The target is a DUF3224 domain-containing protein from Pseudoalteromonas.

Target sequence: MSKFTIESWQENDVMKGKNTQASLRSAVIKKHYVGVLQGTSVTHYSLYYLPNGSATFTGIEVFTGQYQASEGSISLLHEGLFEHGEAKGALTVIEGSGTEQLKTISGTAHFCAGEQKEHELHTHFSL

Starting nanobody, numbered sequentially along the chain: QVQLQESGGGLVQPGGSLRLSCAASGTTYNLAWMGWYRQAPGKERELVASIFGDRGTSYAESVEGRFTISRDNVKNTLYLQMNSLKPEDTAMYYCRDFLSGSWGQGTQVTVSS

Folding the sequences together gives this model.
Amino acid sequence: MSKFTIESWQENDVMKGKNTQASLRSAVIKKHYVGVLQGTSVTHYSLYYLPNGSATFTGIEVFTGQYQASEGSISLLHEGLFEHGEAKGALTVIEGSGTEQLKTISGTAHFCAGEQKEHELHTHFSL
Amino acid sequence: QVQLQESGGGLVQPGGSLRLSCAASGTTYNLAWMGWYRQAPGKERELVASIFGDRGTSYAESVEGRFTISRDNVKNTLYLQMNSLKPEDTAMYYCRDFLSGSWGQGTQVTVSS
Repeated sequence: MSKFTIESWQENDVMKGKNTQASLRSAVIKKHYVGVLQGTSVTHYSLYYLPNGSATFTGIEVFTGQYQASEGSISLLHEGLFEHGEAKGALTVIEGSGTEQLKTISGTAHFCAGEQKEHELHTHFSL
Repeated sequence: QVQLQESGGGLVQPGGSLRLSCAASGTTYNLAWMGWYRQAPGKERELVASIFGDRGTSYAESVEGRFTISRDNVKNTLYLQMNSLKPEDTAMYYCRDFLSGSWGQGTQVTVSS
């Protein structure tokens, strides 16, 4: 289990939702991890907001640092939803993306974050 | 290290409007996930509205259609526009940053019957 904080979140319009009431935005998010992951990441999301305030998001996160004391980088594909005051994400290690001591890294991760919880990433990685 | 300061509360007549503000300062975020809570005397604190990113929103049933949450990322300020206020909306209103878990100290809204 790892905890993370958001160091920055920069969001921009891709398509404004005036006529359709939906909108497509992009975001660049920087995080700091402590725990099983120790390091920093950059994530680029595509965010699709529905008029009811829910969102679907997908993107790629590149983490740099350590996984269980092994140094390198890990790239993760994200699929997620925001609804009912909660964000949930399912993450998959992009095959072949690991570097240095992590070049064989594979697996999945997930998070569920909301009103009452610290932001935790639950990893199921294999080397 | 996130510090939150609410303002904009006050005394208002039924049917009136108020706009609450929550100014944020700190080193760890850009207001990406925040919410407004309220607590009336003798009641539990309840989530009123939340915002995720710029436009992801969720509202309590009791305020849907009357309240609007929004954010100004340049000013690092969260807003709650409250329209068509009712005596039942009388409460202490708190902002919260979900990413850090920090709370403001609250601002009182009183709707006279």

All structures and outcomes here are computed rather than measured, so real binding may differ.

## Round 1: position 58

Swapping S to L at position 58, in CDR2, is predicted to diminish binding. The serine only grazes the target's H84 and G85. With leucine the nanobody cannot be placed reliably, so contacts offer no explanation. The starting design remains the running best.

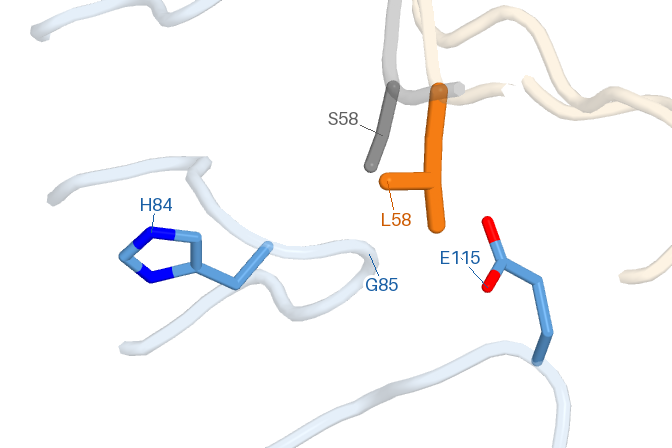
S to L at position 58, with the old side chain gray, the new one orange, and target H84, G85 and E115 blue. Throughout, dashed lines are the polar contacts of just the one model drawn; only those that persist from model to model count as bonds in the text.

## Round 2: position 30

With N to G at position 30, in CDR1, the modelled interaction gets stronger. Asparagine rests against target W9 and hydrogen-bonds to its backbone, whereas glycine makes no steady contact.

Elsewhere, binder T28 gains a hydrogen bond to the target's E7 backbone, and binder Y29 and S58 meet target S8 and F82, respectively. Binder L99 loses its backbone bond to target H119. Glycine's flexibility may let the loop settle better, and the swap is kept.

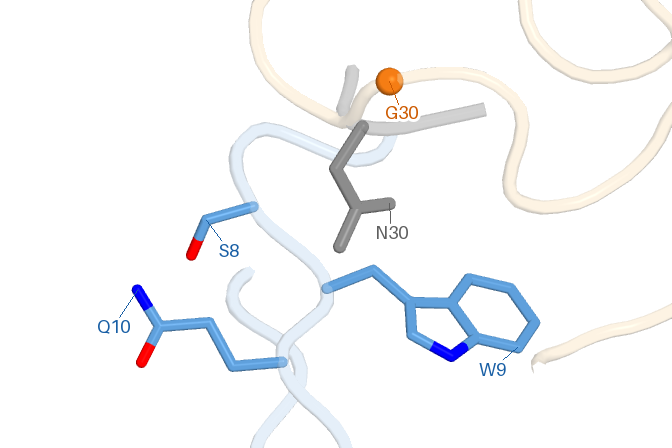
N to G at position 30, beside target S8, W9 and Q10.

## Round 3: position 53

Changing G to L at position 53, in CDR2, makes predicted affinity much lower. Glycine sits at the edge of contact with target W9, E11 and Y49, and the variant has no dependable pose. Leucine's branched shape may fit this loop poorly. The swap is dropped.

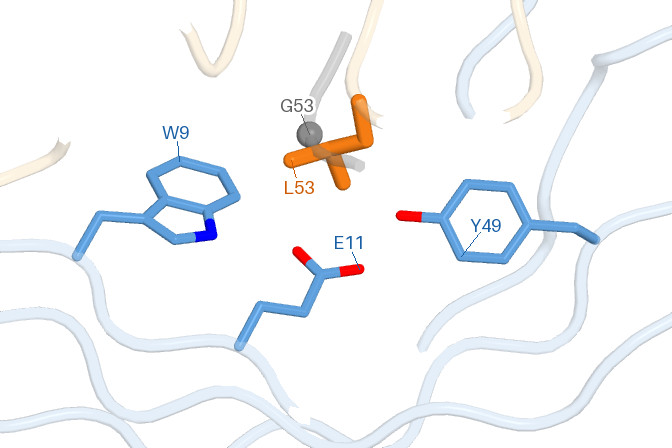
G to L at position 53, near target W9, E11 and Y49.

## Round 4: position 55

The swap of R to I at position 55 is predicted to diminish binding sharply. Arginine forms a salt bridge with target D13 and lies against target Y49 and R25, despite the latter's like charge. Isoleucine cannot supply that bridge, which may explain its uncertain placement. Arginine stays.

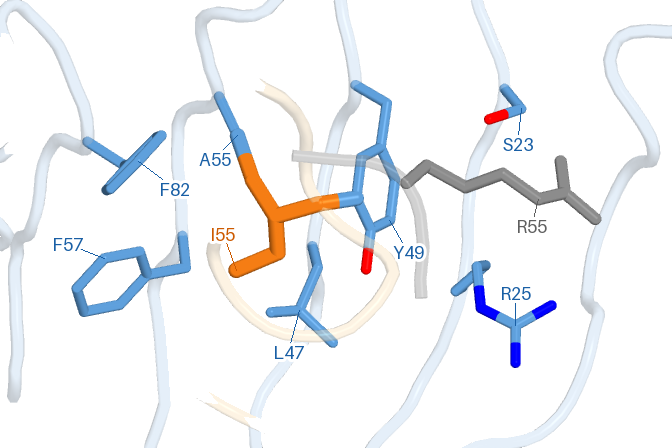
R to I at position 55, with target residues including S23, R25 and Y49.

## Round 5: position 55

With R to G at position 55, the nanobody is predicted to bind far worse. No trustworthy complex emerges. Both a hydrophobic side chain and none at all fall short, suggesting that arginine's reach and charge matter. The running best is unchanged.

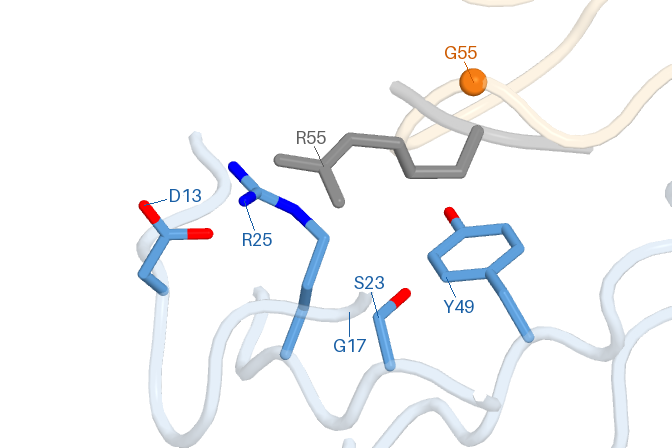
R to G at position 55, overlaid on the earlier pose near target D13, R25 and Y49.

## Round 6: position 28

Predicted affinity is lower after swapping T to Y at position 28, in CDR1. Threonine hydrogen-bonds to the target's E7 backbone. The much longer tyrosine may be unable to replace that bond, though its pose is too uncertain to tell. Threonine is retained.

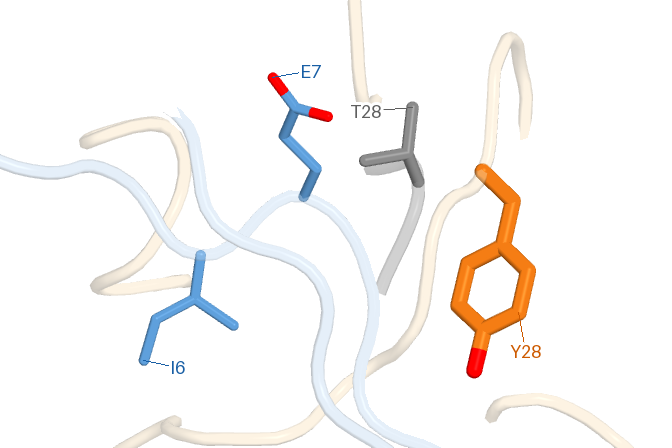
T to Y at position 28, beside target I6 and E7.

## Round 7: position 33

Swapping W to F at position 33, in CDR1, is predicted to boost binding. Tryptophan contacts target F82, A87, A113, G114 and H119. Phenylalanine keeps all but H119 and adds target E86. The smaller ring may sit more comfortably on this largely nonpolar patch. This becomes the running best.

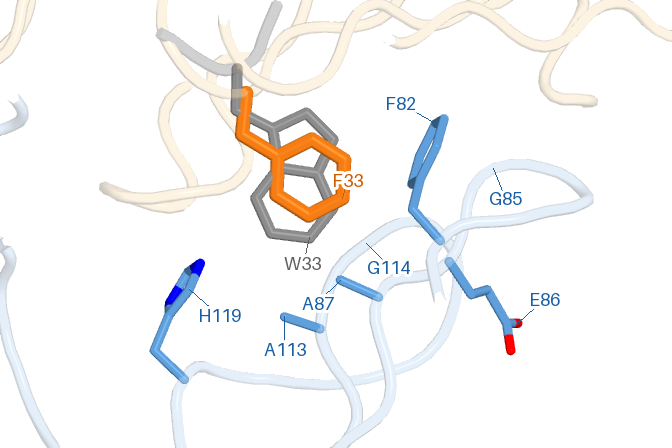
W to F at position 33, with target residues including F82, E86, A87 and A113.

## Round 8: position 28

Changing T to H at position 28 leaves predicted affinity about the same. Histidine leans on target E7 and hydrogen-bonds to it, replacing threonine's bond to its backbone. Binder A32 and L99 gain contacts while binder Y29 and S58 lose some, plausibly an even trade. The swap is not kept.

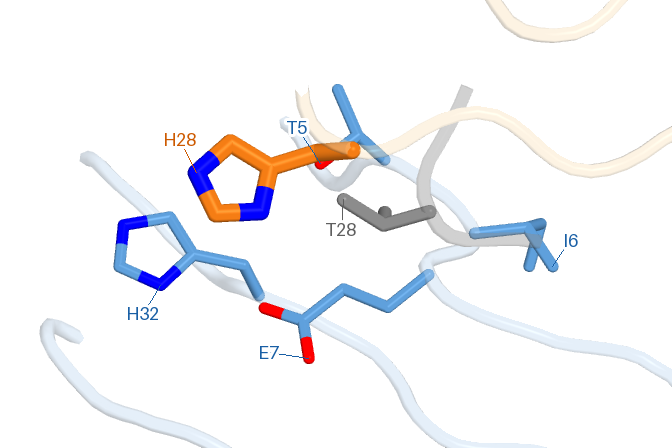
T to H at position 28, with the old binder overlaid on the new pose near target T5, I6, E7 and H32.

## Round 9: position 52

The modelled interaction gets much weaker with F to L at position 52, in CDR2. Phenylalanine nestles among target W9, A55, F57, F82 and A87, while leucine reaches only W9 and F82. Binder F33, D54 and S58 also lose contacts. This aromatic cluster seems to need a broad ring, and phenylalanine stays.

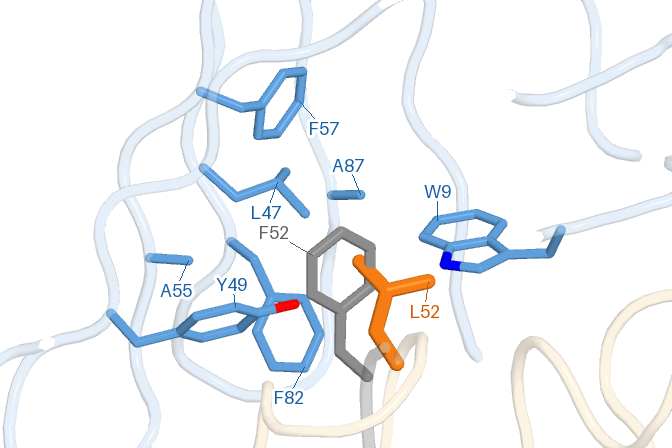
F to L at position 52, with target residues including W9, F57 and F82.

## Round 10: positions 50 and 56

Together, S to I at position 50 and G to Q at position 56 are predicted to diminish binding greatly. The serine skims target F82 and G85, and the glycine skims target Y49, G53 and F82. The variant lacks a convincing pose. Crowding is possible, but neither swap can be singled out, and both are discarded.

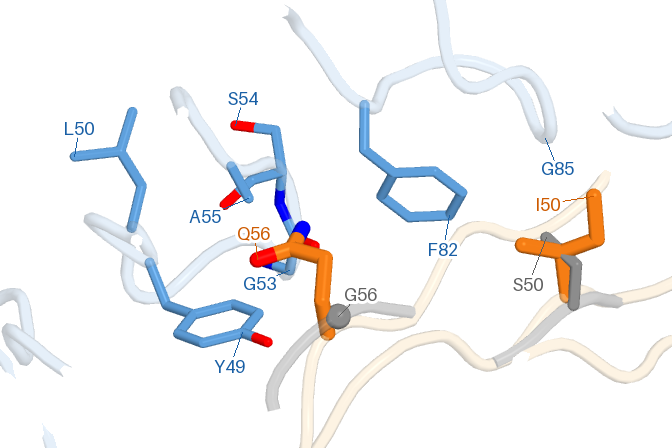
S to I at position 50 and G to Q at position 56, overlaid on the earlier pose near target Y49, G53, F82 and G85.

## Round 11: position 50

After S to Y at position 50, predicted affinity is far lower. Tyrosine presses against target F82, G85 and G114, where serine makes little contact. Binder L99 gains target H119, but binder Y29 and S58 lose their packing. The added bulk may shift the nanobody, so more local contact need not help. Serine remains.

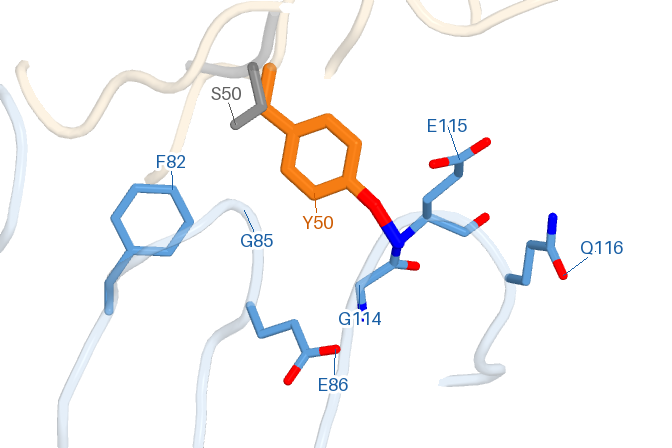
S to Y at position 50, with target residues including F82, G85 and G114.

## Round 12: positions 53 and 54

Combining G to M at position 53 with D to M at position 54 gives a nanobody predicted to bind better. Binder M53 fits against target W9 and I29, where glycine offers little. Binder M54 touches target W9 and E11 and keeps the backbone bond to E11. Aspartate's salt bridge with target R25 and backbone bond to target Y49 are gone, but so is its negative charge beside E11.

Target W9 also gains binder R71 as a neighbour and loses binder F52. Flexible nonpolar packing and reduced repulsion could both contribute, though neither swap is tested alone. Both enter the running best.

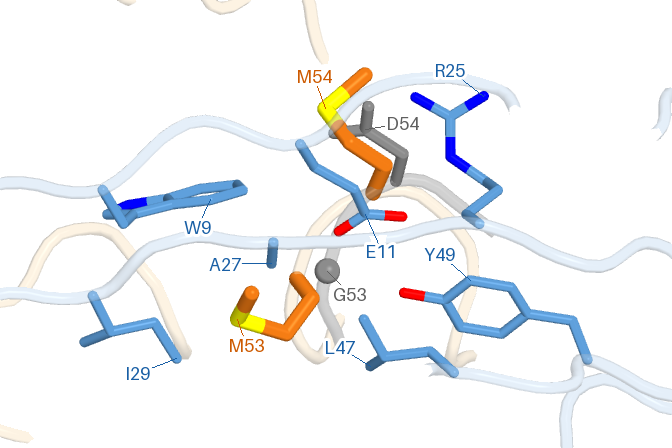
G to M at position 53 and D to M at position 54, near target W9, E11, R25 and I29.

## Round 13: positions 30 and 57

With G to Y at position 30 and T to G at position 57, the modelled interaction gets far weaker. In the running best, binder G30 and T57 form backbone-to-backbone hydrogen bonds with target I6 and G53, respectively. The variant's placement is unresolved. Either swap might disturb those bonds by altering loop flexibility, and neither is kept.

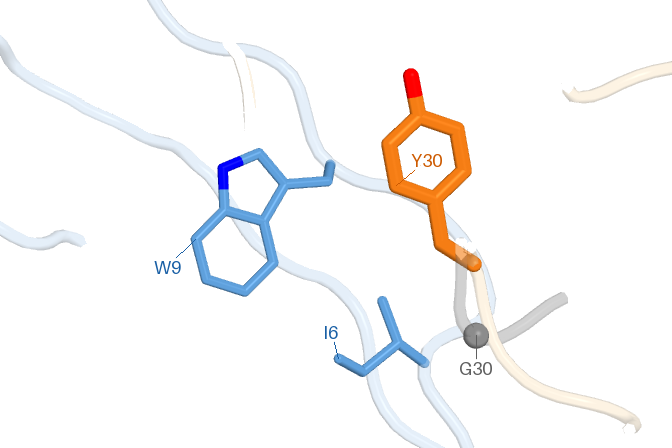
G to Y at position 30, beside target I6 and W9.

## Round 14: position 99

Predicted binding hardly changes with L to Y at position 99, in CDR3. Tyrosine preserves leucine's contacts with target I6 and H119 and extends to F4 and A113. The contacts do not explain why this brings no gain. Leucine stays.

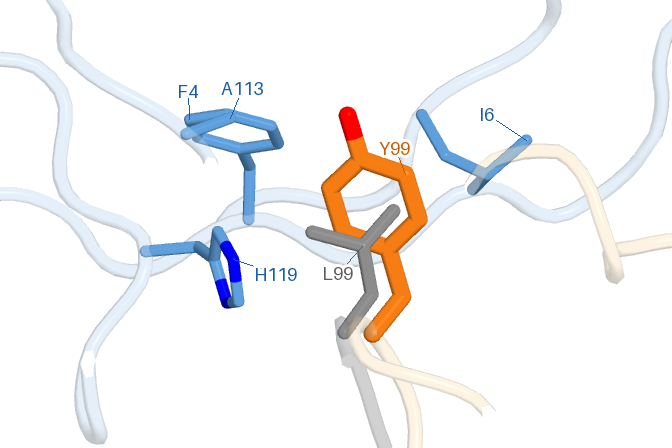
L to Y at position 99, among target F4, I6, A113 and H119.

## Round 15: position 58

Swapping S to H at position 58 leaves the modelled interaction about as strong. Serine by now hydrogen-bonds to the target's G85 backbone, while histidine instead rests on target H84 and G85. Packing may compensate for the lost bond. The running best keeps serine.

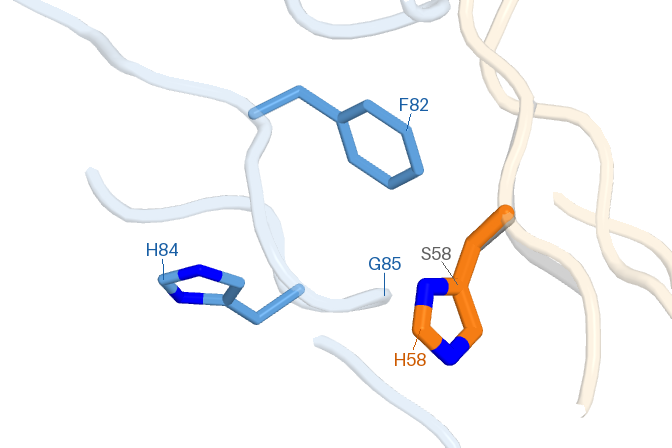
S to H at position 58, near target F82, H84 and G85.

## Round 16: position 33

With F to D at position 33, the nanobody is predicted to bind much worse. Phenylalanine covers target F82, A113 and G114, whereas aspartate yields no reliable pose. Losing the ring and bringing a charge to a nonpolar surface are likely both costly. The swap is dropped.

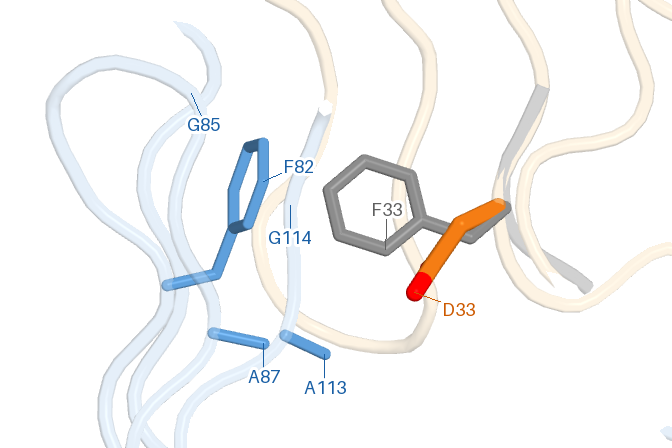
F to D at position 33, overlaid on the earlier pose near target F82, A113 and G114.

## What the predictions favor

The overall best comes from round 12 and is predicted to bind far better than the start. It carries N to G at position 30, W to F at position 33, G to M at position 53 and D to M at position 54.

Final sequence: QVQLQESGGGLVQPGGSLRLSCAASGTTYGLAFMGWYRQAPGKERELVASIFMMRGTSYAESVEGRFTISRDNVKNTLYLQMNSLKPEDTAMYYCRDFLSGSWGQGTQVTVSS

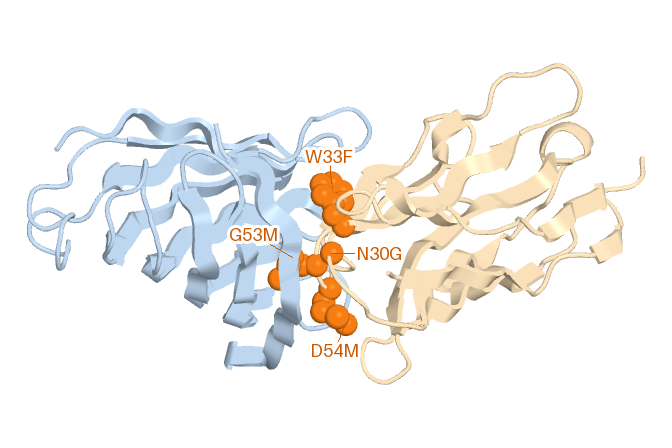
The final complex, with the target pale blue, the binder pale orange and the changed side chains as orange spheres.

The predictions favor an aromatic core, with phenylalanines at binder positions 33 and 52 around target F82. Beside it, they favor paired methionines at positions 53 and 54 against target W9, and a long, positive arginine at position 55 reaching target D13.

Around this core, binder G30 and T57 supply backbone hydrogen bonds, binder Y37, L47 and F98 meet target E115, and binder L99 covers target I6 and H119. Histidine at position 28 or 58 and tyrosine at position 99 are tolerated without predicted gain.

On the binder, the predictions argue against aspartate at 33, tyrosine at 28 or 50, leucine at 52, 53 or 58, and giving up arginine at 55. They favor side chains matched to each patch in shape and charge over simply adding hydrophobic bulk.